# Mutating a helical minibinder against GEO12050p1

The binder covered a surface of GEO12050p1, a protein from the melanogaster group of fruit flies, made of several β-strands, their adjoining loops and short helical segments. Exposed hydrophobic side chains lay there among acidic and basic ones. All structures and changes in binding described here were computed, and none was measured.

Target sequence: MSAFKIAYACRYCGNIVSYKSAKVNETPYDLLLSRTFNLIQEDRIRETNGERFQNLHCSKCRMELGLLCLQSERNVQLKGLSLLEKVHLVVYDSYEVPFEMASLRD

Starting binder, 85 residues: DKSKEIKEIQKEFAKVSKKFEKALRKLYKQIEEVEEEIRKAEGDSEKLAKLEAKLDKLKQQLMEVRVEALNYVLDVNAELAKLAQ

Computed backbone of the complex, before any changes:
């Protein structure tokens, strides 16, 4: 039996943008990922508390999905990692129907 | 004892994480509301410019809270890993 691969995809168009194997950490609304694909970096840079991020958009439907960490004085290990918003993602398991990672409803 | 200290940290972590979750849910709702107002303001360029500025400010606030919540999680996980050695 081969291991199942759990994928993260854009909720709006199904474009796969990462896998569970790339998950470094998470919060209730965010995934911290070491590897992503099918994302476009926007030139605009947002800054907060010595940290610099670039917006990431789905390469297929162009919806904003999260941030790429360009620099972090507080936590240097964040550099090059992506912080994707769970509200914009669905999870694919090869044997299950895709489901939402987070909902704004109770 | 380290076992007791770990349990106390985990309890506080759950409480603080819930506070972050509530703050983020509120920001996401506020963003959704502004996006709806933008859709309703079609054709009114002055109102649209004002709403887009408000949306940008909310998105900046959202990023700030998201990053703060992430840094908190990373700090707590590092502390717990240190205690488990």
């Amino acid at each position: 039996m081969s291991a199942f691969k759990i994928a993260y995809a854009c909720r709006y168009c199904g474009n796969i943008v990462s896998y569970k194997s790339a998950k470094v950490n998470e919060t209730p609304y965010d995934l911290l990922l070491s590897r992503t694909f099918n994302l476009i970096q926007e030139d605009r840079i947002r800054e907060t508390n010595g940290e610099r991020f670039q917006n990431l958009h789905c390469s297929k439907c162009r919806m904003e999905l999260g941030l790429l960490c360009l620099q972090s004085e507080r936590n240097v290990q964040l550099k090059g990692l992506s912080l994707l918003e769970k509200v914009h993602l669905v999870v694919y398991d090869s044997y299950e129907v895709p489901f939402e990672m987070a909902s704004l409803r109770d | 004892d380290k076992s007791k200290e770990i349990k106390e940290i985990q309890k506080e972590f759950a409480k603080v994480s819930k506070k972050f979750e509530k703050a983020l849910r509120k920001l996401y709702k506020q963003i959704e509301e502004v996006e709806e107002e933008i859709r309703k303001a079609e054709g009114d360029s002055e109102k649209l410019a004002k709403l887009e500025a408000k949306l940008d400010k909310l998105k900046q606030q959202l990023m700030e809270v998201r990053v703060e919540a992430l840094n908190y999680v990373l700090d707590v996980n590092a502390e717990l890993a240190k205690l488990a050695q």

In the starting model, binder helix 2 ran across the strands, while helix 1 lay against the target loop carrying P28 and Y29. Each mutant was built on the best design so far, called the reference, and compared with it. Mutations always refer to the binder.

## R66Q

The R66Q mutant seemed, by prediction, to bind about as strongly as the reference. Binder R66, on helix 2, had formed salt bridges with target D30 and E85 and a hydrogen bond to the backbone of target L83. Glutamine gave up the charge and the backbone bond but still hydrogen-bonded to D30 and E85, while helix 1 gained some contacts with target Y29 and lost another. A neutral donor apparently could serve this acidic site. The reference kept R66.

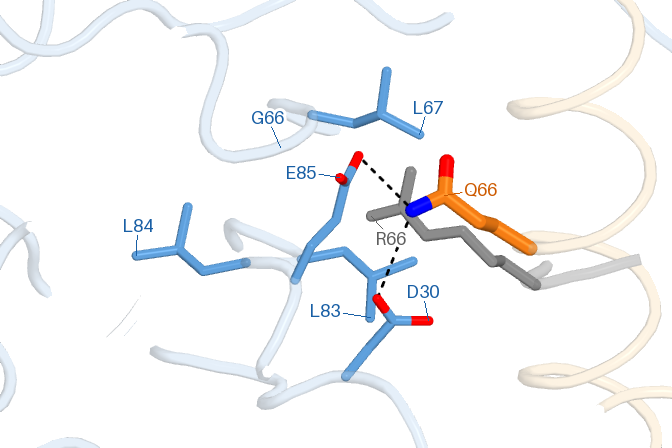
R66Q beside target D30, L83 and E85, with the old side chain in gray, the new one in orange and target residues in blue. Dashes in these pictures mark polar contacts in a single prediction; the text follows the consensus of the predictions, so the two can differ.

## A69Q

What A69Q did to predicted binding was essentially nothing. The alanine, on helix 2, had only grazed target T27, whereas glutamine reached far enough to pack against it and form a hydrogen bond. A polar group has to shed water to make such a bond, which may have cancelled the gain. The mutation was not kept.

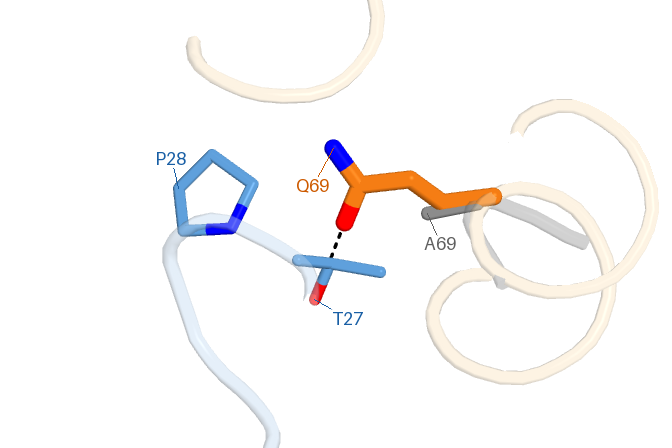
A69Q with target T27 and P28.

## L70I

Relative to the reference, L70I made the design a better binder in the prediction. The leucine, on helix 2, had packed against target T27, L32, L78 and L83. Isoleucine exchanged L78 for E26 and kept the rest. One turn along, binder L74 gained packing against target L32 and Q77, and binder D75 gained a hydrogen bond to target N75. Moving the branch closer to the backbone plausibly let this stretch of helix fit the largely hydrophobic patch more closely. This mutant became the reference.

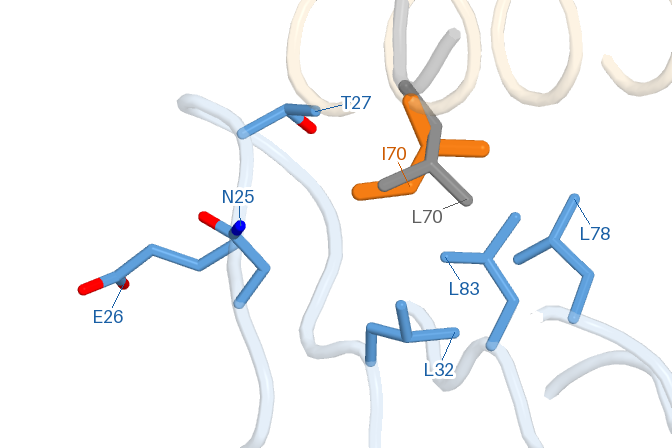
L70I among target E26, T27, L32, L78 and L83.

## R25M + Y28M + I70L + D75T

Modeling suggested that, with R25M + Y28M + I70L + D75T, the binder lost a great deal of affinity. On helix 1, R25 had packed on target Y29 and paired with D106, while binder Y28 had packed against target Y29, E85, V87 and L104 and hydrogen-bonded to E85. Neither methionine held a steady contact.

On helix 2, T75 lost the aspartate's links to target R74 and N75. I70L undid the previous gain, and binder L74 no longer packed on target L32. With polar and packing contacts disturbed on both helices, the loss could not be assigned to one mutation. The set was discarded.

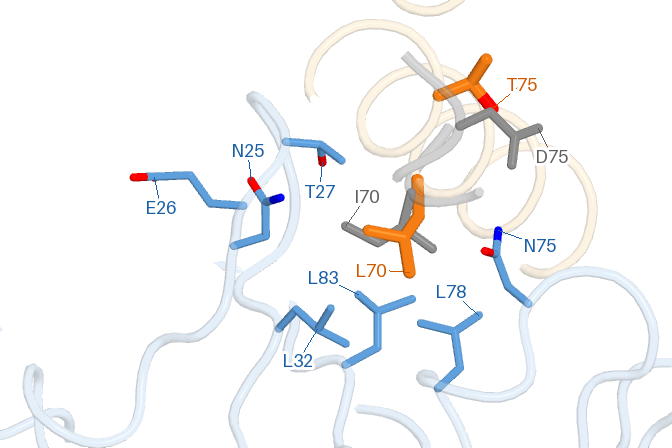
I70L and D75T with target T27, L32, N75, L78 and L83.

## D56E

The short version for D56E was no likely change in predicted binding. Binder D56, early in helix 2, had formed salt bridges with target R44 and R46. The longer glutamate paired only with R44, and a salt bridge appeared elsewhere between binder K29 and target D106. Either acid seemed to suit this basic patch, and D56 stayed.

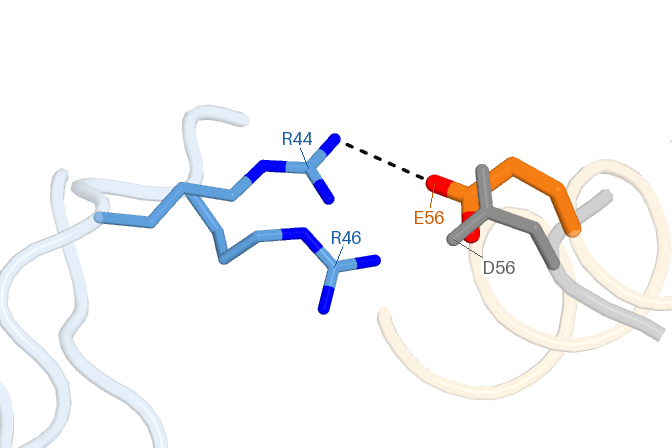
D56E facing target R44 and R46.

## R25L

Carrying R25L, the binder was unchanged in predicted binding. The helix 1 arginine had packed on target Y29 and paired with D106, whereas leucine only brushed Y29. The salt bridge involved the last residue of the target chain and may have been too mobile to contribute much. The result also suggested that losing R25 was not by itself behind the earlier large drop. The reference was unchanged.

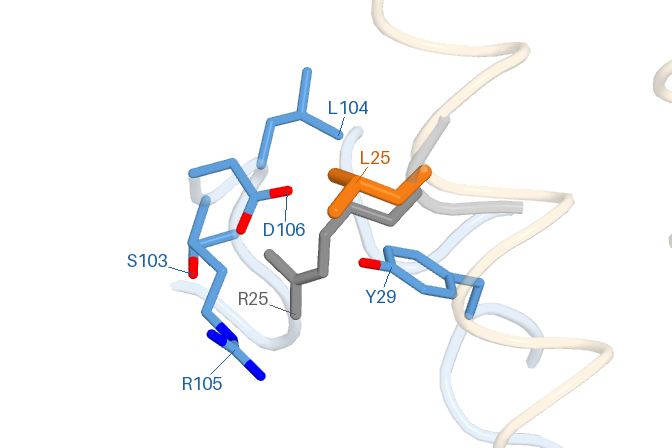
R25L near target Y29 and D106.

## Y28F

The Y28F mutant appeared to bind less strongly than the reference in the model. The mutation removed only the hydroxyl with which binder Y28 had hydrogen-bonded to target E85, yet the phenylalanine also lost steady packing against target Y29, E85, V87 and L104. Binder E21 lost touch with target P28 as well. The hydroxyl probably held the ring in place, which would also fit the lack of contacts made by methionine here earlier. Y28 was retained.

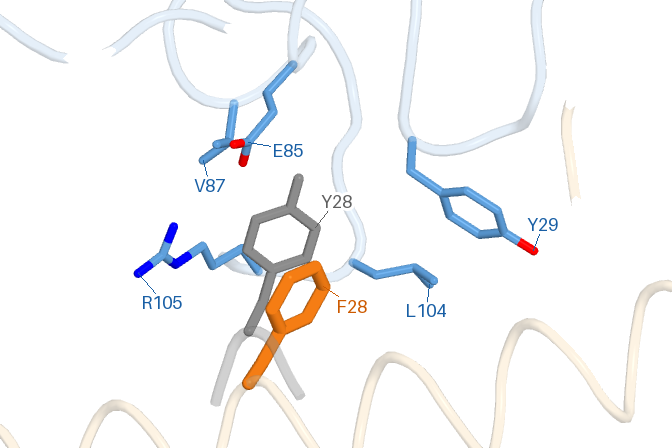
Y28F with target Y29, E85, V87 and L104.

## R66E

What R66E did to predicted binding was reduce it. Glutamate still packed against target D30 and E85, but it put a negative charge beside their carboxylates, where arginine had formed salt bridges. The hydrogen bond to the target L83 backbone also disappeared. Since neutral glutamine had been tolerated, repulsion and the lack of a donor were likelier causes than the missing positive charge. The mutant was set aside.

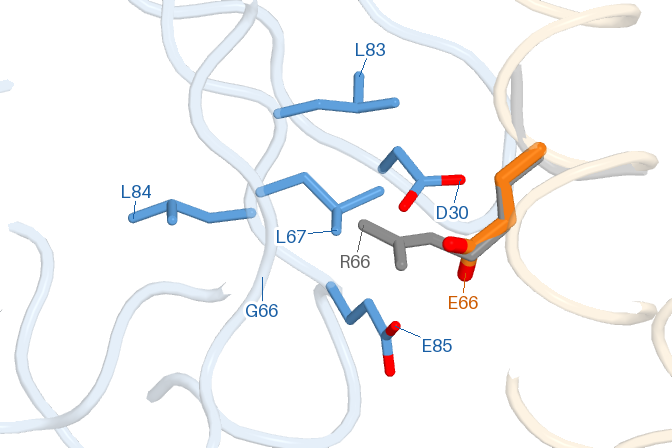
R66E beside target D30, L83 and E85.

## E21Y + R66I + V67S + E68Q

Relative to the reference, E21Y + R66I + V67S + E68Q made the design a far poorer binder by prediction. The mutant could not be placed on the target with confidence, so its contacts were unknown. In the reference, binder E21 had packed on target P28 and Y29, R66 had paired with target D30 and E85, V67 had packed on target T48 and F53, and E68 had paired with target R74. Isoleucine cannot donate a side-chain hydrogen bond and serine offers little nonpolar surface, so these neighbors may have weakened the middle of helix 2's interface together. None of the mutations was carried forward.

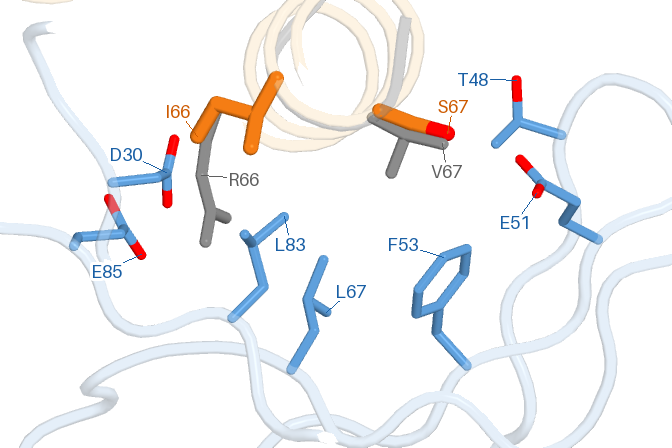
R66I and V67S, with the mutant laid onto the earlier design's pose, near target D30, T48, F53 and E85.

## E68Q

Modeling suggested that, with E68Q alone, the binder retained its affinity. The helix 2 glutamate's salt bridge to target R74 was lost, and glutamine made only glancing contact with target N49. That ion pair evidently contributed little, so E68Q by itself was unlikely to explain the preceding result. The reference kept E68.

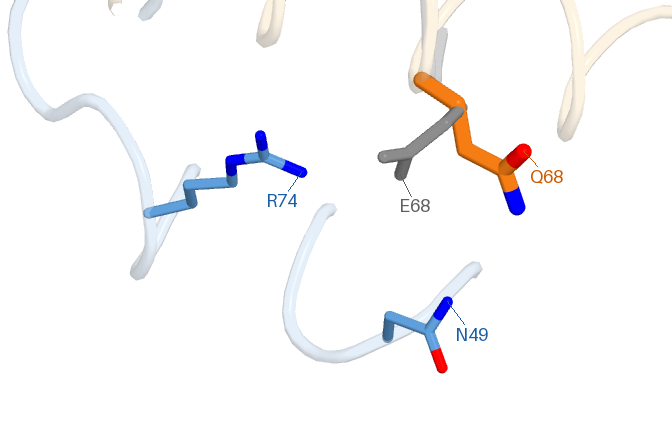
E68Q near target N49 and R74.

## M63A + V67I + A69F + N71L

For M63A + V67I + A69F + N71L, the prediction in short was likely better binding. All of these positions lay on helix 2. M63 had packed against target R46, T48 and L67, whereas the small alanine sat against target F53. V67 had touched target T48 and F53, and isoleucine reached target E51, F53 and L67. F69 covered target T27 and P28, where alanine had hardly made contact. L71 gave up the asparagine's hydrogen bonds to target E51 and N75 and packed against E51, R74 and L78.

Binder E64 also gained contacts with target T48 and N49, while binder Q60 lost its hydrogen bond to target R46. Broader nonpolar packing, including against the carbon stems of charged side chains, was a plausible explanation, although no mutation could be credited individually. The whole set entered the reference.

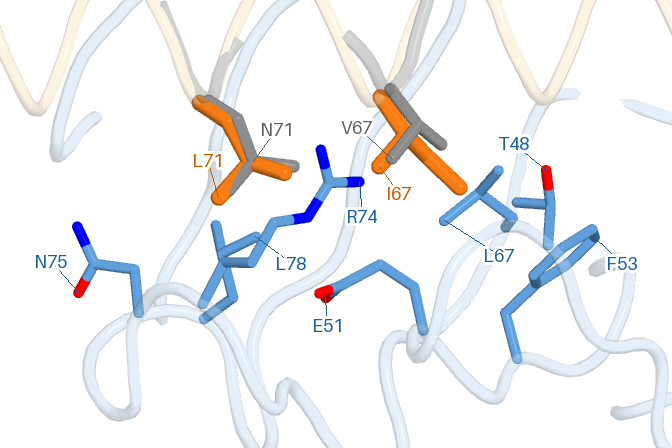
N71L and V67I among target E51, F53, L67, R74 and L78.

## F13A + E21N + E32G + L62N

Carrying F13A + E21N + E32G + L62N, the binder was expected to bind much as the reference did. On helix 1, position 13 had no steady target contact as either residue. N21 lost the glutamate's packing on target P28 but kept Y29 and made a backbone hydrogen bond to it, and G32 lost a salt bridge to target R105. Position 62, on helix 2, only skimmed target E85 before and after. These positions appeared peripheral to binding, though offsetting effects could not be excluded. The set was not adopted.

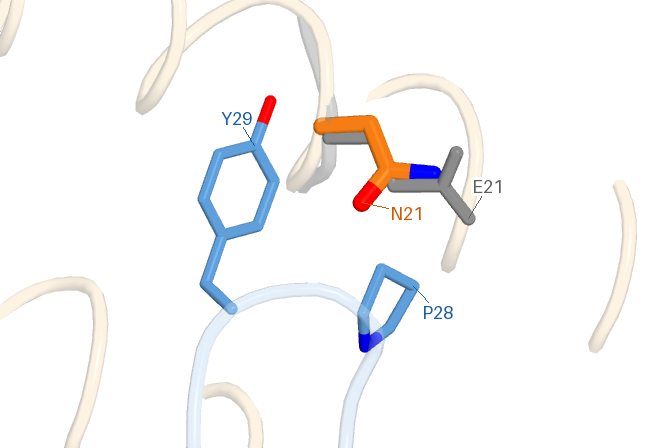
E21N beside target P28 and Y29.

## I67L

The I67L mutant seemed to bind about as strongly as the reference in the calculation. The binder's new leucine kept the isoleucine's packing against target F53 and L67 but lost contact with target E51. Covering the hydrophobic pair apparently mattered more than where the side chain branched, in contrast to position 70. The binder kept I67.

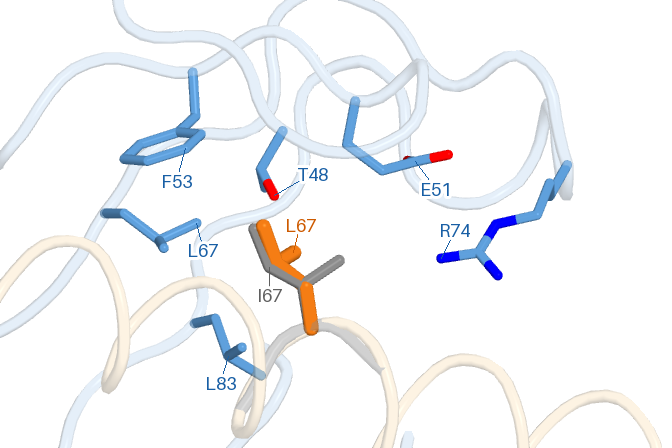
Binder I67L against target E51, F53 and L67.

## E68D

The predicted effect of E68D on binding was essentially nil. In this reference, binder E68 hydrogen-bonded to target N49 as well as pairing with target R74. The shorter aspartate kept the salt bridge and lost the hydrogen bond. Together with E68Q, this suggested a position that was undemanding about length and charge. E68 remained.

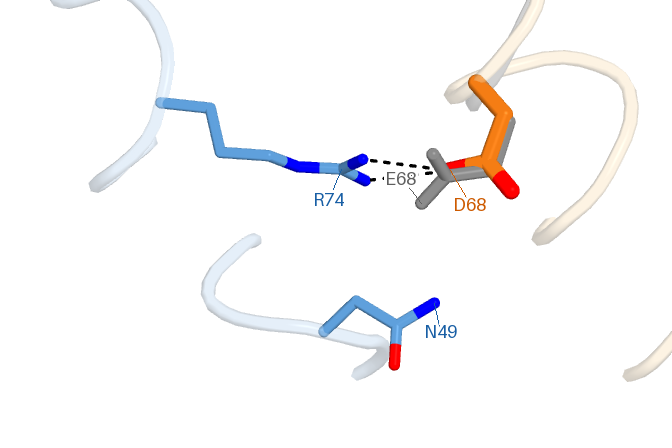
E68D near target N49 and R74.

## R66V

Relative to the reference, R66V made the design a poorer binder in the model. Valine packed against target D30 and L83 but had none of the arginine's salt bridges to D30 and E85, nor its hydrogen bond to the L83 backbone. Across the single mutants at this position, only glutamine had been tolerated, and only glutamine could still donate side-chain hydrogen bonds. The acidic pair therefore seemed to need a donor. R66 was kept.

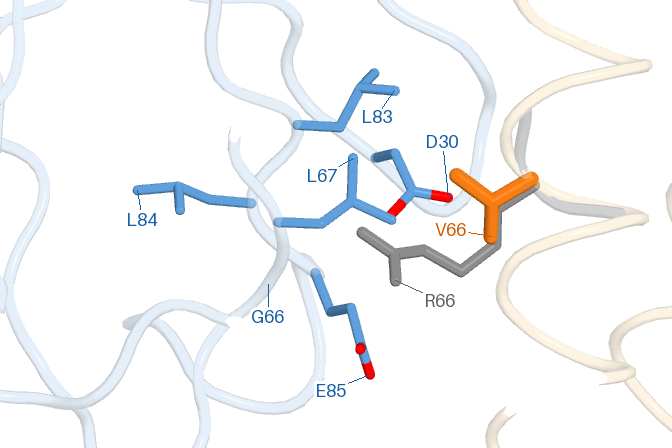
R66V beside target D30, L83 and E85.

## L24I

Modeling suggested that the binder kept its affinity upon L24I. Both leucine and isoleucine packed against target Y29 from helix 1, and in the mutant, binder R25 also leaned on that ring. The tyrosine appeared to accept either aliphatic shape. The mutation was not taken forward.

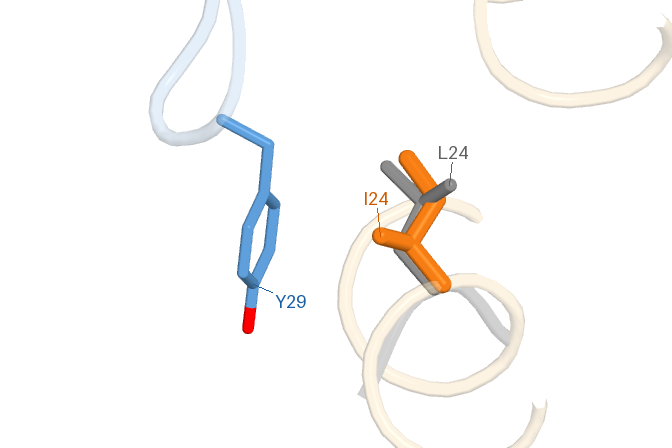
L24I against target Y29.

## E21L

The short version for E21L was that predicted binding likely did not change. Leucine packed against target P28 and Y29 just as the helix 1 glutamate had. The glutamate's carbon stem may already have supplied the nonpolar contact available there. The reference kept E21.

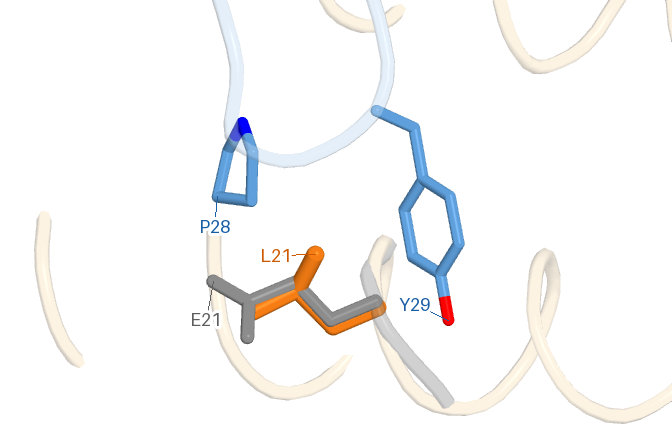
E21L against target P28 and Y29.

## F69Y

Carrying F69Y, the binder was level with the reference in computed binding. Tyrosine lay against target T27 and P28 as phenylalanine had, and its hydroxyl found no partner on the target. Unlike at binder position 28, the hydroxyl seemed to make no difference. F69 stayed.

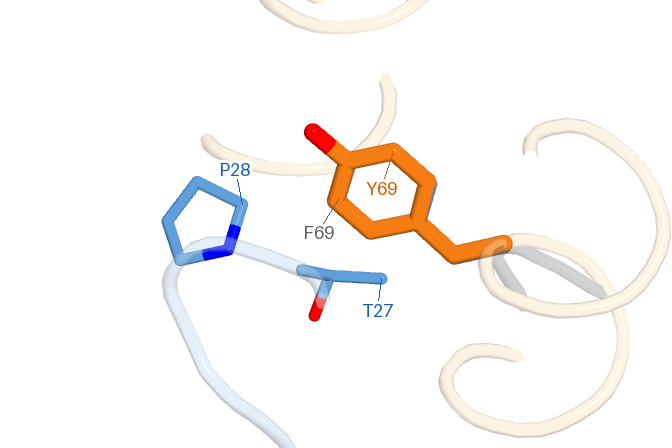
F69Y over target T27 and P28.

## E21R

It seemed from the prediction that the E21R mutant bound about as strongly as the reference. Despite the reversed charge, arginine packed on target P28 and Y29 like the glutamate. Acidic, nonpolar and basic residues had thus all performed alike here, consistent with a contact that did not depend on charge. The mutation was not kept.

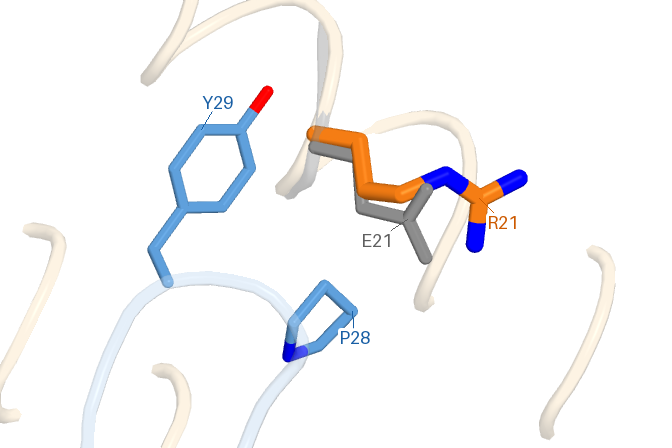
E21R against target P28 and Y29.

## The overall best design

The best design carried M63A + V67I + A69F + L70I + N71L, all on helix 2. It was predicted to bind better than the starting design, and its interface was modeled with confidence.

Final sequence: DKSKEIKEIQKEFAKVSKKFEKALRKLYKQIEEVEEEIRKAEGDSEKLAKLEAKLDKLKQQLAEVRIEFILYVLDVNAELAKLAQ

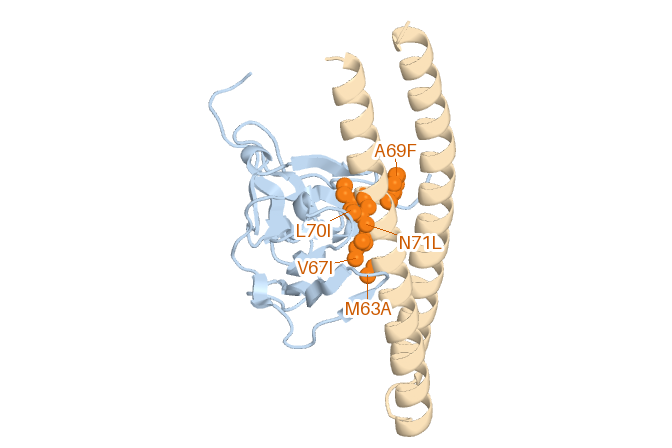
The final complex, with the target in pale blue, the binder in pale orange and side chains that differ from the start as orange spheres.

## What the predictions favored for this target

The predictions favored a nonpolar face on helix 2, laid over target L32, F53, L67, L78 and L83. At binder position 70, isoleucine was preferred to leucine, with binder L74 packing alongside. Binder A63, I67, F69 and L71 were favored as a group, with leucine equally acceptable at 67 and tyrosine at 69.

Beside that face, the models favored hydrogen-bond donors for the target's acids. Binder position 66 needed arginine or glutamine toward target D30 and E85, and binder position 28 was best served by tyrosine, with its hydroxyl on target E85.

Binder positions 21, 24, 25, 56 and 68 accepted the single substitutions tried, and the salt bridges from 25 and 68 were dispensable. The changes to avoid, according to the predictions, were an acid or a short nonpolar residue at 66, removal of the Y28 hydroxyl, and combinations that stripped polar anchors and hydrophobic packing at once.